# Reading an antibody interface on a helix-turn-helix domain, change by change

The target is a helix-turn-helix type 11 domain-containing protein from a marine sediment metagenome. Domains of this family typically bind DNA. The binder is an antibody Fv, with heavy-chain residues marked H: and light-chain residues marked L:, both numbered sequentially along the chain.

Target: MVTAVGSPVIAVLADLPHILGVGRENAMTGATLAARFGHRSDRAVRLAIRQLIDEGLPVASETTAPAGFFIANTQEEVDTYAKALRARLIEDAKRRRDFLRAAKQVKHPGQLPLI

Starting binder: VH: QVQLQQSGAELVKPGASVKLSCKASGYTFTSFNMYWVKQRPGQGLEWIGEIDPENDRTNFNEKFKSKATLTVDKSSSTAYMQLSSLTSEDSAVYYCTRERATAYWGQGTLVTVSA VL: DIQMTQSPASLSVSVGETVTITCRASENVGSVLAWYQQKQGKSPQLLVYAASYLADGVPSRFSGSGSGTQYSLKINSLQSEDFGSYYCQHRFRPPITFGGGTKLEIK

This is the structural model for those sequences.
């Protein structure tokens, strides 16, 4: 229990790449993966996946059944997830723009809104 | 407490098939993937592949994909590896192993392919 | 496939010496790397996981280090029970592969 035990994220990182399914049809939910490590939440799994992606393992995700995380193994799977990520970036950029537009009157209350 | 008990040594002729077993005890069999590893005399370790006992998904080293077939029997907590079309290159010790932060290995099964 | 190149292939050393064994991956393995010890006639035993974390019961004279493509196992103050073969293994991307091994002989 002392210094010889790695953090929950390190324990997941050490084994997650070979527990993940390869290919879209073998996706596993965060909850399922967390249960394999005896965790109640999928926080350590999600942090480990983020680190694995940063290190070059192409972990993708899908929201339709079978939902969850998988190692992308074909160019089609890579392209599909990359397109989904790009769509999220675009939506976030639009939301940021709309928020800043809505917030223009916060600094100068009582002034006429800009058109 | 965790044990992986492998089947006994096999002496077989070229061209035959052999089925090796690995009986697990002391843990929840379906919660951990089972690996198979080859070690030829005086040589290093080669990963053959793995099976997820929960859903029967397999992943193979491409070198062994046409050589080995991995199955499980959940009711007996036993993993199997069948090796087909045996040649002298298949003479080795074969291990089953369950990996996590605390690794567990079977005692090995020697396969000798002799005319 | 990621190849693991391990060096040296063998070493002859005396009790009390410090030994370093190296493992080079053909591409980044993200510190998802293990070290095993195999004594003659026995199954491999895990020493180190995630590049630098000691498995349970492993003496503190063992240590792992490295990142990216280069990793090391160090044994300080070698004991007579440390002889045998040592293997690195990555678990970063299927297929899992092992290094070629290092045979450690006590002089």
């Amino acid at each position: 229990m002392v210094t010889a035990v790695g953090s929950p994220v390190i324990a997941v990182l050490a084994d997650l790449p070979h527990i993940l399914g390869v290919g879209r049809e073998n996706a596993m939910t965060g909850a399922t993966l967390a249960a394999r490590f005896g965790h109640r939440s999928d926080r350590a799994v999600r942090l480990a996946i983020r680190q694995l992606i940063d290190e070059g393992l192409p972990v993708a995700s899908e929201t339709t059944a079978p939902a969850g995380f998988f190692i992308a193994n074909t160019q089609e799977e890579v392209d599909t997830y990359a397109k989904a990520l790009r769509a999220r970036l675009i939506e976030d950029a639009k939301r940021r723009r709309d928020f800043l537009r809505a917030a223009k009157q916060v600094k100068h209350p009582g002034q006429l809104p800009l058109i | 407490q965790v044990q992986l008990q492998q089947s006994g040594a096999e002496l077989v002729k070229p061209g035959a098939s052999v089925k090796l077993s690995c009986k697990a005890s002391g843990y929840t069999f379906t919660s951990f993937n089972m690996y198979w590893v080859k070690q030829r005399p005086g040589q290093g370790l080669e990963w053959i592949g793995e099976i997820d006992p929960e859903n029967d998904r397999t992943n193979f080293n491409e070198k062994f994909k046409s050589k080995a077939t991995l199955t499980v029997d959940k009711s007996s907590s036993t993993a199997y590896m069948q090796l087909s079309s045996l040649t002298s290159e298949d003479s080795a010790v074969y291990y089953c192993t369950r990996e996590r932060a605390t690794a567990y290995w079977g005692q090995g099964t020697l396969v000798t392919v002799s005319a | 496939d990621i190849q693991m190149t391990q060096s040296p292939a063998s070493l002859s050393v005396s009790v009390g010496e410090t030994v370093t064994i190296t493992c080079r991956a053909s591409e980044n393995v993200g510190s998802v790397l293990a070290w095993y010890q195999q004594k003659q006639g026995k199954s491999p035993q895990l020493l180190v996981y995630a590049a630098s974390y000691l498995a349970d019961g492993v003496p503190s004279r063992f240590s792992g280090s490295g990142s990216g493509t280069q990793y090391s196992l160090k044994i300080n103050s070698l004991q007579s029970e440390d002889f045998g073969s040592y293997y690195c293994q990555h678990r970063f991307r299927p297929p899992i592969t092992f290094g070629g091994g290092t045979k450690l002989e006590i002089k």

The site mixes several surfaces. Target I10, L13, A14 and P17 offer an apolar helix face, with D15 and H18 beside it. Target R36 and F37 form a second area, and L52, E55, G56 and L57 a third. In the starting pose, the heavy chain mostly covers R36, H18 and N26, while the light chain covers the apolar helix and the E55 to L57 stretch.

Everything below is computed, not measured: the poses are modelled, and each shift in binding is a structure prediction model's judgement of the interface. Each design is compared with the baseline, meaning the best design so far.

## 1. L:Y53G and L:R91K

L:Y53, in CDR-L2, packs against target G6 and I10. L:R91, in CDR-L3, forms a salt bridge with target D15 and packs against H18. With both changes in the binder, this is likely a poorer binder than the baseline, which stays.

L:K91 keeps the D15 salt bridge and the H18 contact, but L:G53 has no steady contact. H:Y35 also loses its hold on H18. Losing the tyrosine ring is a plausible cause, though the two changes aren't separated.

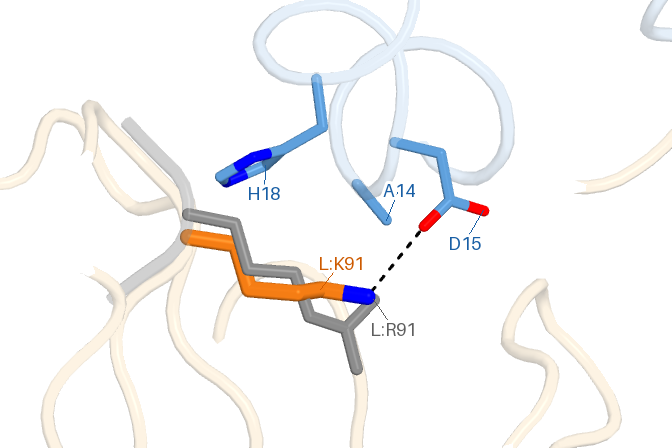
L:R91K near target A14, D15 and H18, with the old side chain in gray, the new one in orange and the target's residues in blue. Throughout, dashed lines are the polar contacts of just the one model drawn; only those that persist from model to model count as bonds in the text.

## 2. L:N28D and L:L54F

L:N28, in CDR-L1, hydrogen-bonds to both the side chain and the backbone of target E55. L:L54, in CDR-L2, only grazes target A4. In simulations of the complex, this variant is predicted to bind far less favorably than the baseline, which is kept.

The model can't place the variant reliably, so there are no new contacts to read. An aspartate facing E55 probably brings two negative charges together, but L:L54F may contribute too.

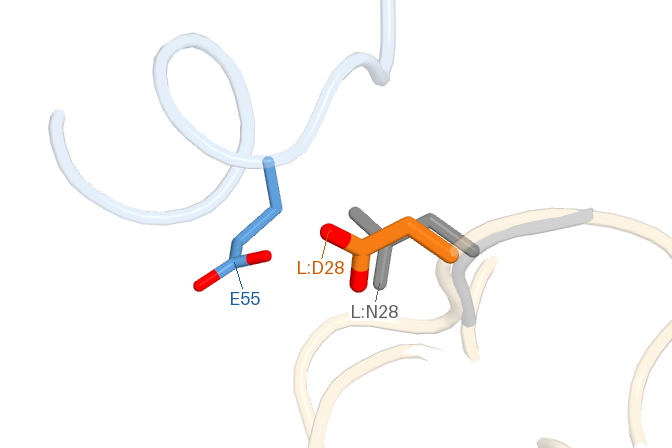
L:N28D beside target E55, with the variant laid onto the earlier design's pose.

## 3. H:R100A and L:R91H

H:R100, in CDR-H3, hydrogen-bonds through its side chain to the backbone of target R36 and packs against F37. L:R91 holds D15 and H18 as before. By the model's reckoning, the double variant is a much weaker binder than the baseline, which doesn't move.

Again no pose is reliable. Alanine can't make the arginine's side-chain hydrogen bond, and histidine is a less dependable positive charge for D15. Either loss could matter.

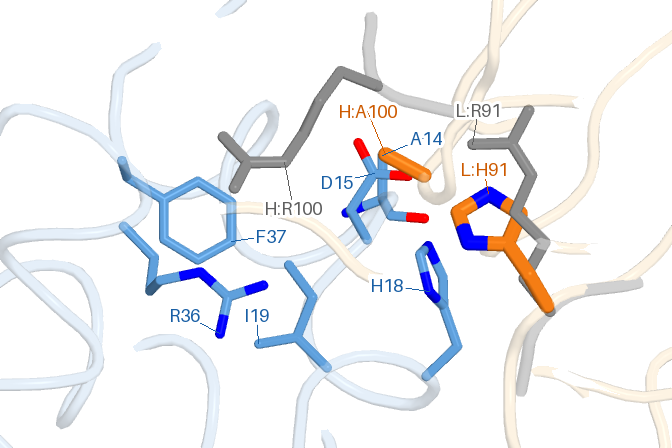
H:R100A and L:R91H near target A14, D15, H18, I19, R36 and F37, with the variant laid onto the earlier design's pose.

## 4. H:E54M, H:D56G and H:A101G

H:E54 and H:D56, both in CDR-H2, have no steady target contact. H:A101, in CDR-H3, makes a backbone hydrogen bond to target D15. With these three changes, predicted binding improves over the baseline, and this design becomes the new one.

H:M54 now sits lightly against R36, H:G56 still touches nothing, and H:G101 keeps the backbone bond to D15. Such small differences don't explain the gain, and the three changes can't be ranked.

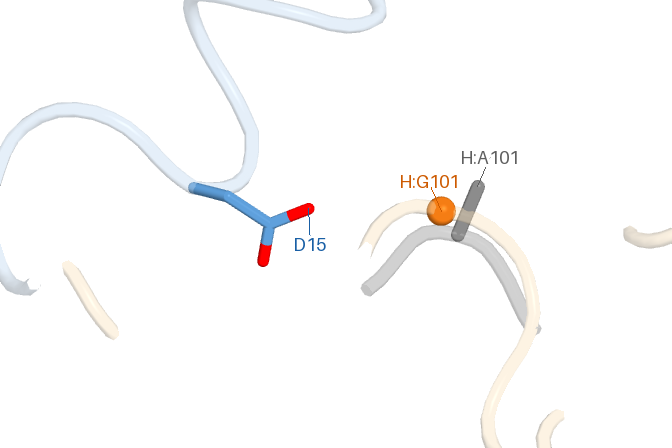
H:A101G beside target D15.

## 5. L:Y49L and L:I96G

L:Y49, a framework residue, packs against target I10 and A14. L:I96, in CDR-L3, packs against H18. Assessed together, the changes give a binder predicted to perform about like the baseline, which stays in place.

L:L49 keeps A14 but drops I10, and L:G96 only brushes H18. Some light-chain packing disappears elsewhere, while H:E50 gains a hydrogen bond and packing at H18. Those gains may offset the losses.

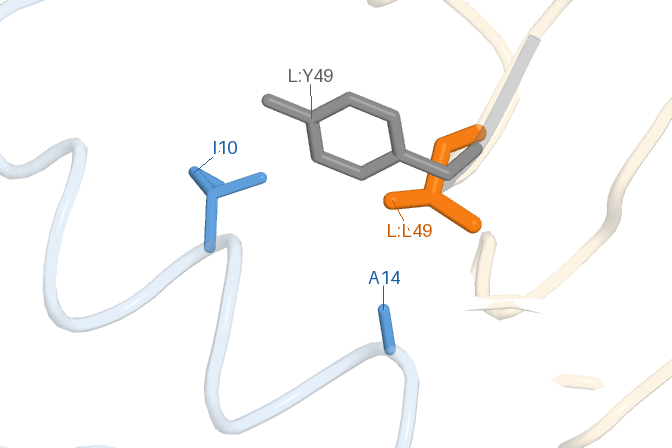
L:Y49L near target I10 and A14.

## 6. H:Y35F and L:Y49L

H:Y35, in CDR-H1, hydrogen-bonds to target H18 and packs against it. L:Y49 again covers I10 and A14. The expected effect on affinity is close to none, so the baseline is unchanged.

H:F35 still packs against H18 but, lacking the hydroxyl, loses the hydrogen bond. H:E50 picks up a hydrogen bond to the same histidine, which may compensate. L:L49 again keeps only A14.

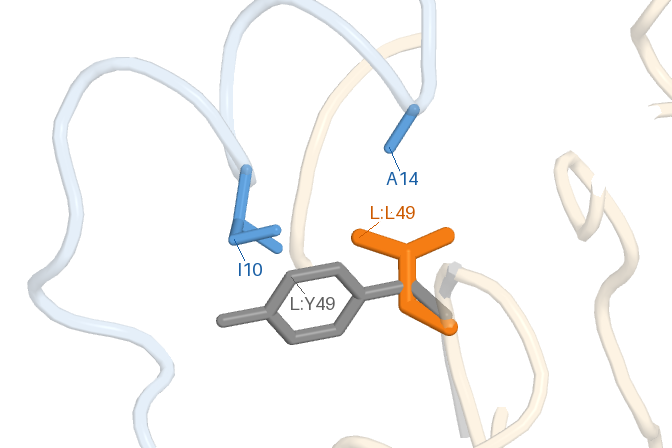
L:Y49L near target I10 and A14, here in the design that also carries H:Y35F.

## 7. H:S31A, H:R100G and L:G30R

In the baseline, H:S31 sits lightly against target R36, and L:G30 lightly against E55. H:R100 does more: it packs against D15, R36 and F37 and hydrogen-bonds to the backbone of R36. With all three changes in the binder, this is likely a far poorer binder than the baseline, which remains.

No reliable pose comes back. Glycine removes everything the arginine side chain was doing, which is the likeliest problem, but the other two changes can't be cleared.

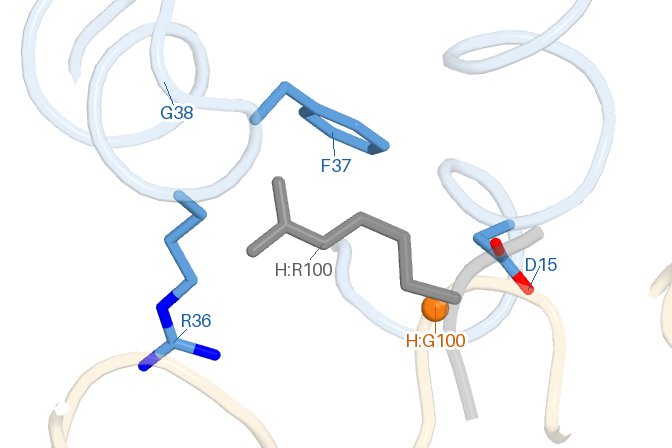
H:R100G near target D15, R36, F37 and G38, with the variant laid onto the earlier design's pose.

## 8. H:E99F and L:Y49L

H:E99, in CDR-H3, sits loosely near target D15, and L:Y49 packs against I10 and A14. In simulations of the complex, this pair is predicted to bind more favorably than the baseline and replaces it.

H:F99 packs against A14, and L:L49 against A4 and I10. H:Y35 now hydrogen-bonds to D15, and H:E50 to H18. L:Y49L came out level in two other pairings, so H:E99F is the likelier source of the gain: an apolar ring suits A14 better than an acid near D15.

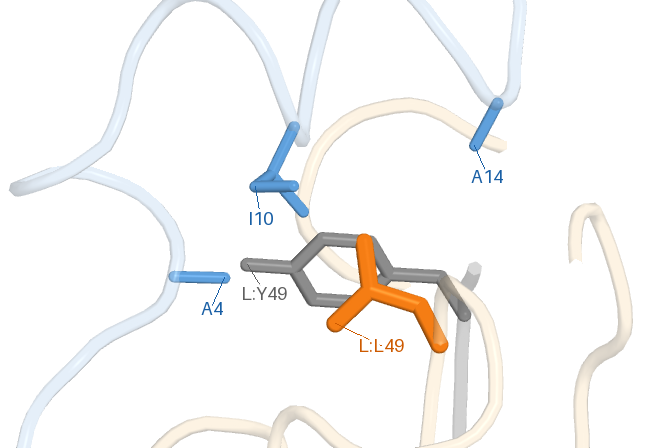
L:Y49L near target A4, I10 and A14.

## 9. H:M54E, H:F99E and L:L49Y

H:M54 packs against target R36, H:F99 against A14, and L:L49 against A4 and I10. By the model's reckoning, changing all three gives a weaker binder than the baseline, which holds.

The pose shifts. H:E99 gains a salt bridge with R36 and packs against I19, H:E54 has no steady contact, and L:Y49 touches its neighbors only lightly. H:E50 also loses its bond to H18. The new salt bridge apparently doesn't repay the lost apolar packing.

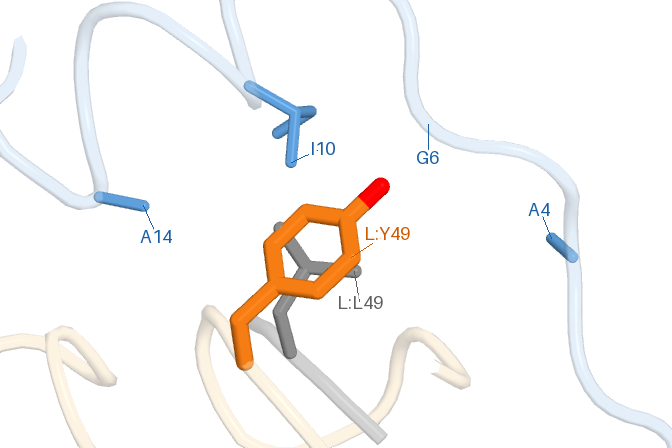
L:L49Y near target A4, G6, I10 and A14.

## 10. H:D52T and H:F99L

H:D52, in CDR-H2, forms a salt bridge with target R36, and H:F99 packs against A14. With both replaced, predicted binding deteriorates sharply versus the baseline, which is retained.

H:T52 has no steady contact, H:L99 only skims D15 and H18, and H:E50 lets go of H18. Threonine has no charge to pair with R36, a likely part of the loss, but the share due to H:F99L is unknown.

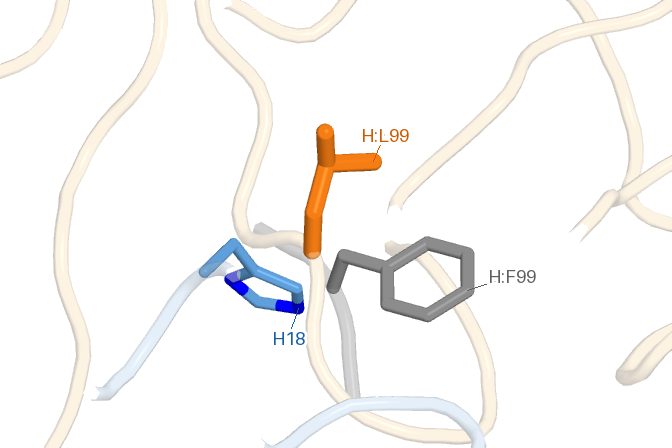
H:F99L near target H18, with the old binder laid onto the new pose.

## 11. H:G101M and L:A50L

H:G101 lies lightly against target A4 and A11, and L:A50, in CDR-L2, lightly against I10. Assessed together, these changes give a binder predicted to outperform the baseline, and it takes over that role.

H:M101 packs against I10 and A11, while L:L50 packs against I10 and L13. Larger apolar side chains on an apolar helix face are a natural explanation, though the two aren't tested apart. H:R57 also gains hydrogen bonds to N26.

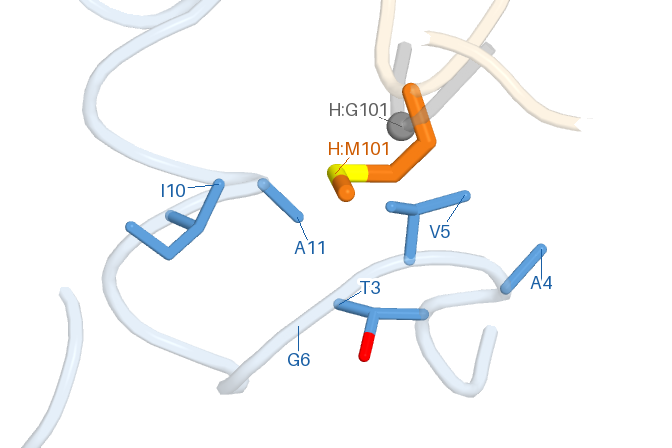
H:G101M near target T3, A4, V5, G6, I10 and A11.

## 12. H:T30S and H:Y35K

H:T30, in CDR-H1, makes a backbone hydrogen bond to target R36. H:Y35 hydrogen-bonds to D15 and packs against H18. The expected effect on affinity is detrimental, and the baseline stays.

H:K35 forms a salt bridge with D15 but no longer packs against H18. H:S30 only grazes R36, although H:S31 takes up a backbone hydrogen bond there. The lysine's charge probably doesn't make up for the lost aromatic ring.

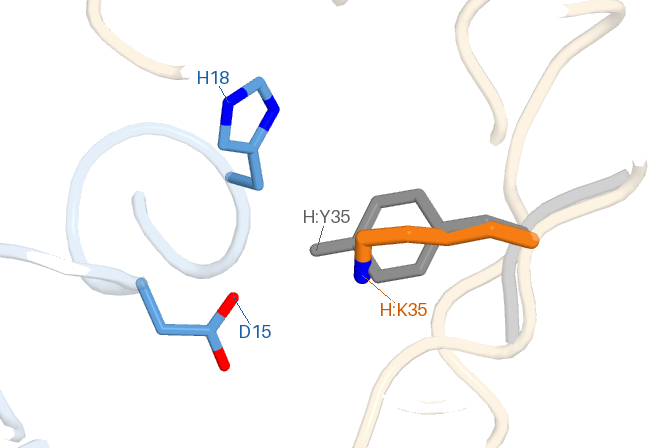
H:Y35K near target D15 and H18.

## 13. L:N28D, L:L50M and L:F92N

L:N28 still hydrogen-bonds to target E55, and L:L50 packs against I10 and L13. L:F92, in CDR-L3, packs against L52, E55, G56 and L57. With all three changes in the binder, this is likely a far poorer binder than the baseline, which is untouched.

No reliable pose is available. Asparagine is a poor substitute for a phenylalanine packed on leucines, and aspartate again faces E55. The blame can't be divided.

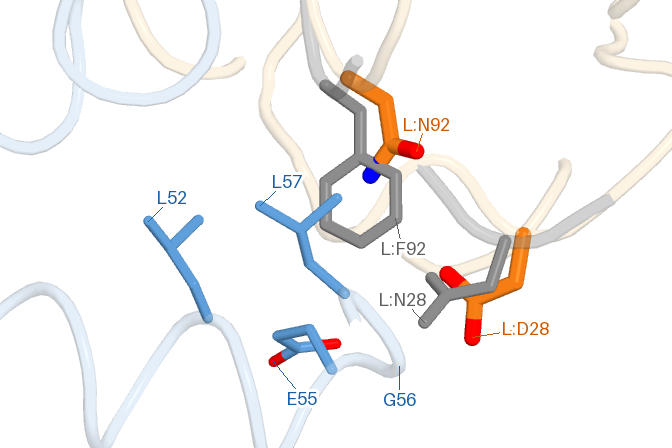
L:N28D and L:F92N near target L52, E55, G56 and L57, with the variant laid onto the earlier design's pose.

## 14. H:F32L and H:Y35L

H:F32, in CDR-H1, rests lightly against target R36, and H:Y35 holds D15 and H18. In simulations of the complex, this variant is predicted to bind far less favorably than the baseline, which carries on.

H:L32 sits much as before, but H:L35 has no steady contact. Contacts from H:T30, H:N33 and H:M54 go too. Leucine has neither the hydroxyl nor the ring of tyrosine, which probably accounts for much of the drop.

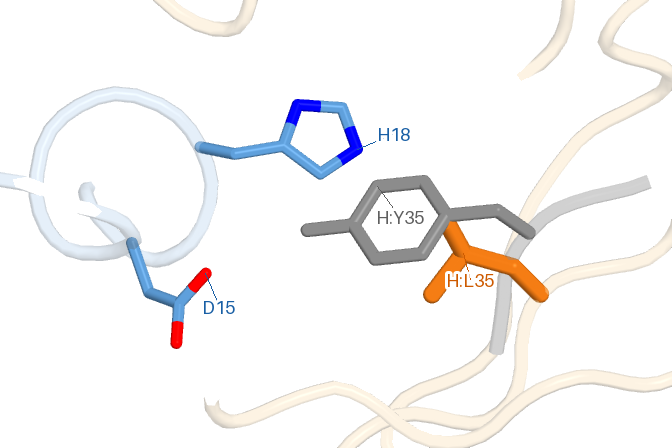
H:Y35L near target D15 and H18.

## 15. H:N33V and H:R57N

H:N33, in CDR-H1, hydrogen-bonds to the backbone of target H18. H:R57, in CDR-H2, hydrogen-bonds to N26 and packs against it. By the model's reckoning, the double variant is about as good a binder as the baseline, which is kept.

H:V33 packs against H18 and I19, while H:N57 barely reaches N26. New apolar contact may balance the lost hydrogen bonds.

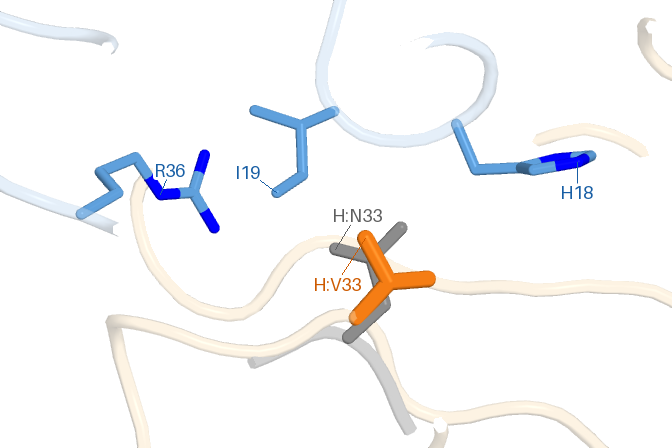
H:N33V near target H18, I19 and R36.

## Where the design ends up

The best design is the one from trial 11. It is predicted to bind far better than the starting binder, with a confidently modelled interface.

Final binder: VH: QVQLQQSGAELVKPGASVKLSCKASGYTFTSFNMYWVKQRPGQGLEWIGEIDPMNGRTNFNEKFKSKATLTVDKSSSTAYMQLSSLTSEDSAVYYCTRFRMTAYWGQGTLVTVSA VL: DIQMTQSPASLSVSVGETVTITCRASENVGSVLAWYQQKQGKSPQLLVLLASYLADGVPSRFSGSGSGTQYSLKINSLQSEDFGSYYCQHRFRPPITFGGGTKLEIK

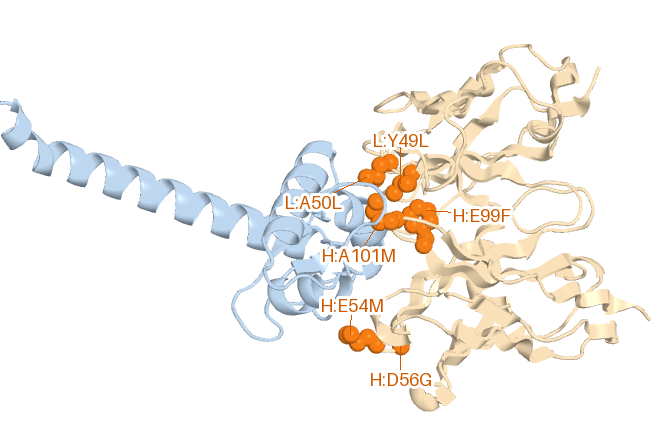
The whole final complex, with the target in pale blue, the binder in pale orange and the side chains that differ from the start as orange spheres.

## What this target wants from a binder

The predictions favor apolar side chains over the helix face around target I10, L13 and A14: phenylalanine at H:99, methionine at H:101 and leucine at L:50. Tyrosine at L:53 also looks worth keeping. L:49 is more forgiving, since tyrosine and leucine both appear in good designs.

Around D15 and H18, they favor an aromatic residue at H:35. Phenylalanine held level there in one pairing, while lysine and leucine came with losses. Arginine at L:91 suits D15; lysine keeps that salt bridge, but its own effect is untested.

Near R36, keep the acid at H:52 and the arginine at H:100, whose side chain reaches the R36 backbone, F37 and D15. Every design that lost either one fell far behind, always alongside other changes. At the far end, asparagine at L:28 suits E55 and phenylalanine at L:92 suits L52 and L57.

What the predictions advise avoiding is an acid facing E55, an acid at H:99 in place of apolar packing, and small or polar replacements at the anchoring positions. H:33 and H:57 seem to have more freedom, though they were changed only together.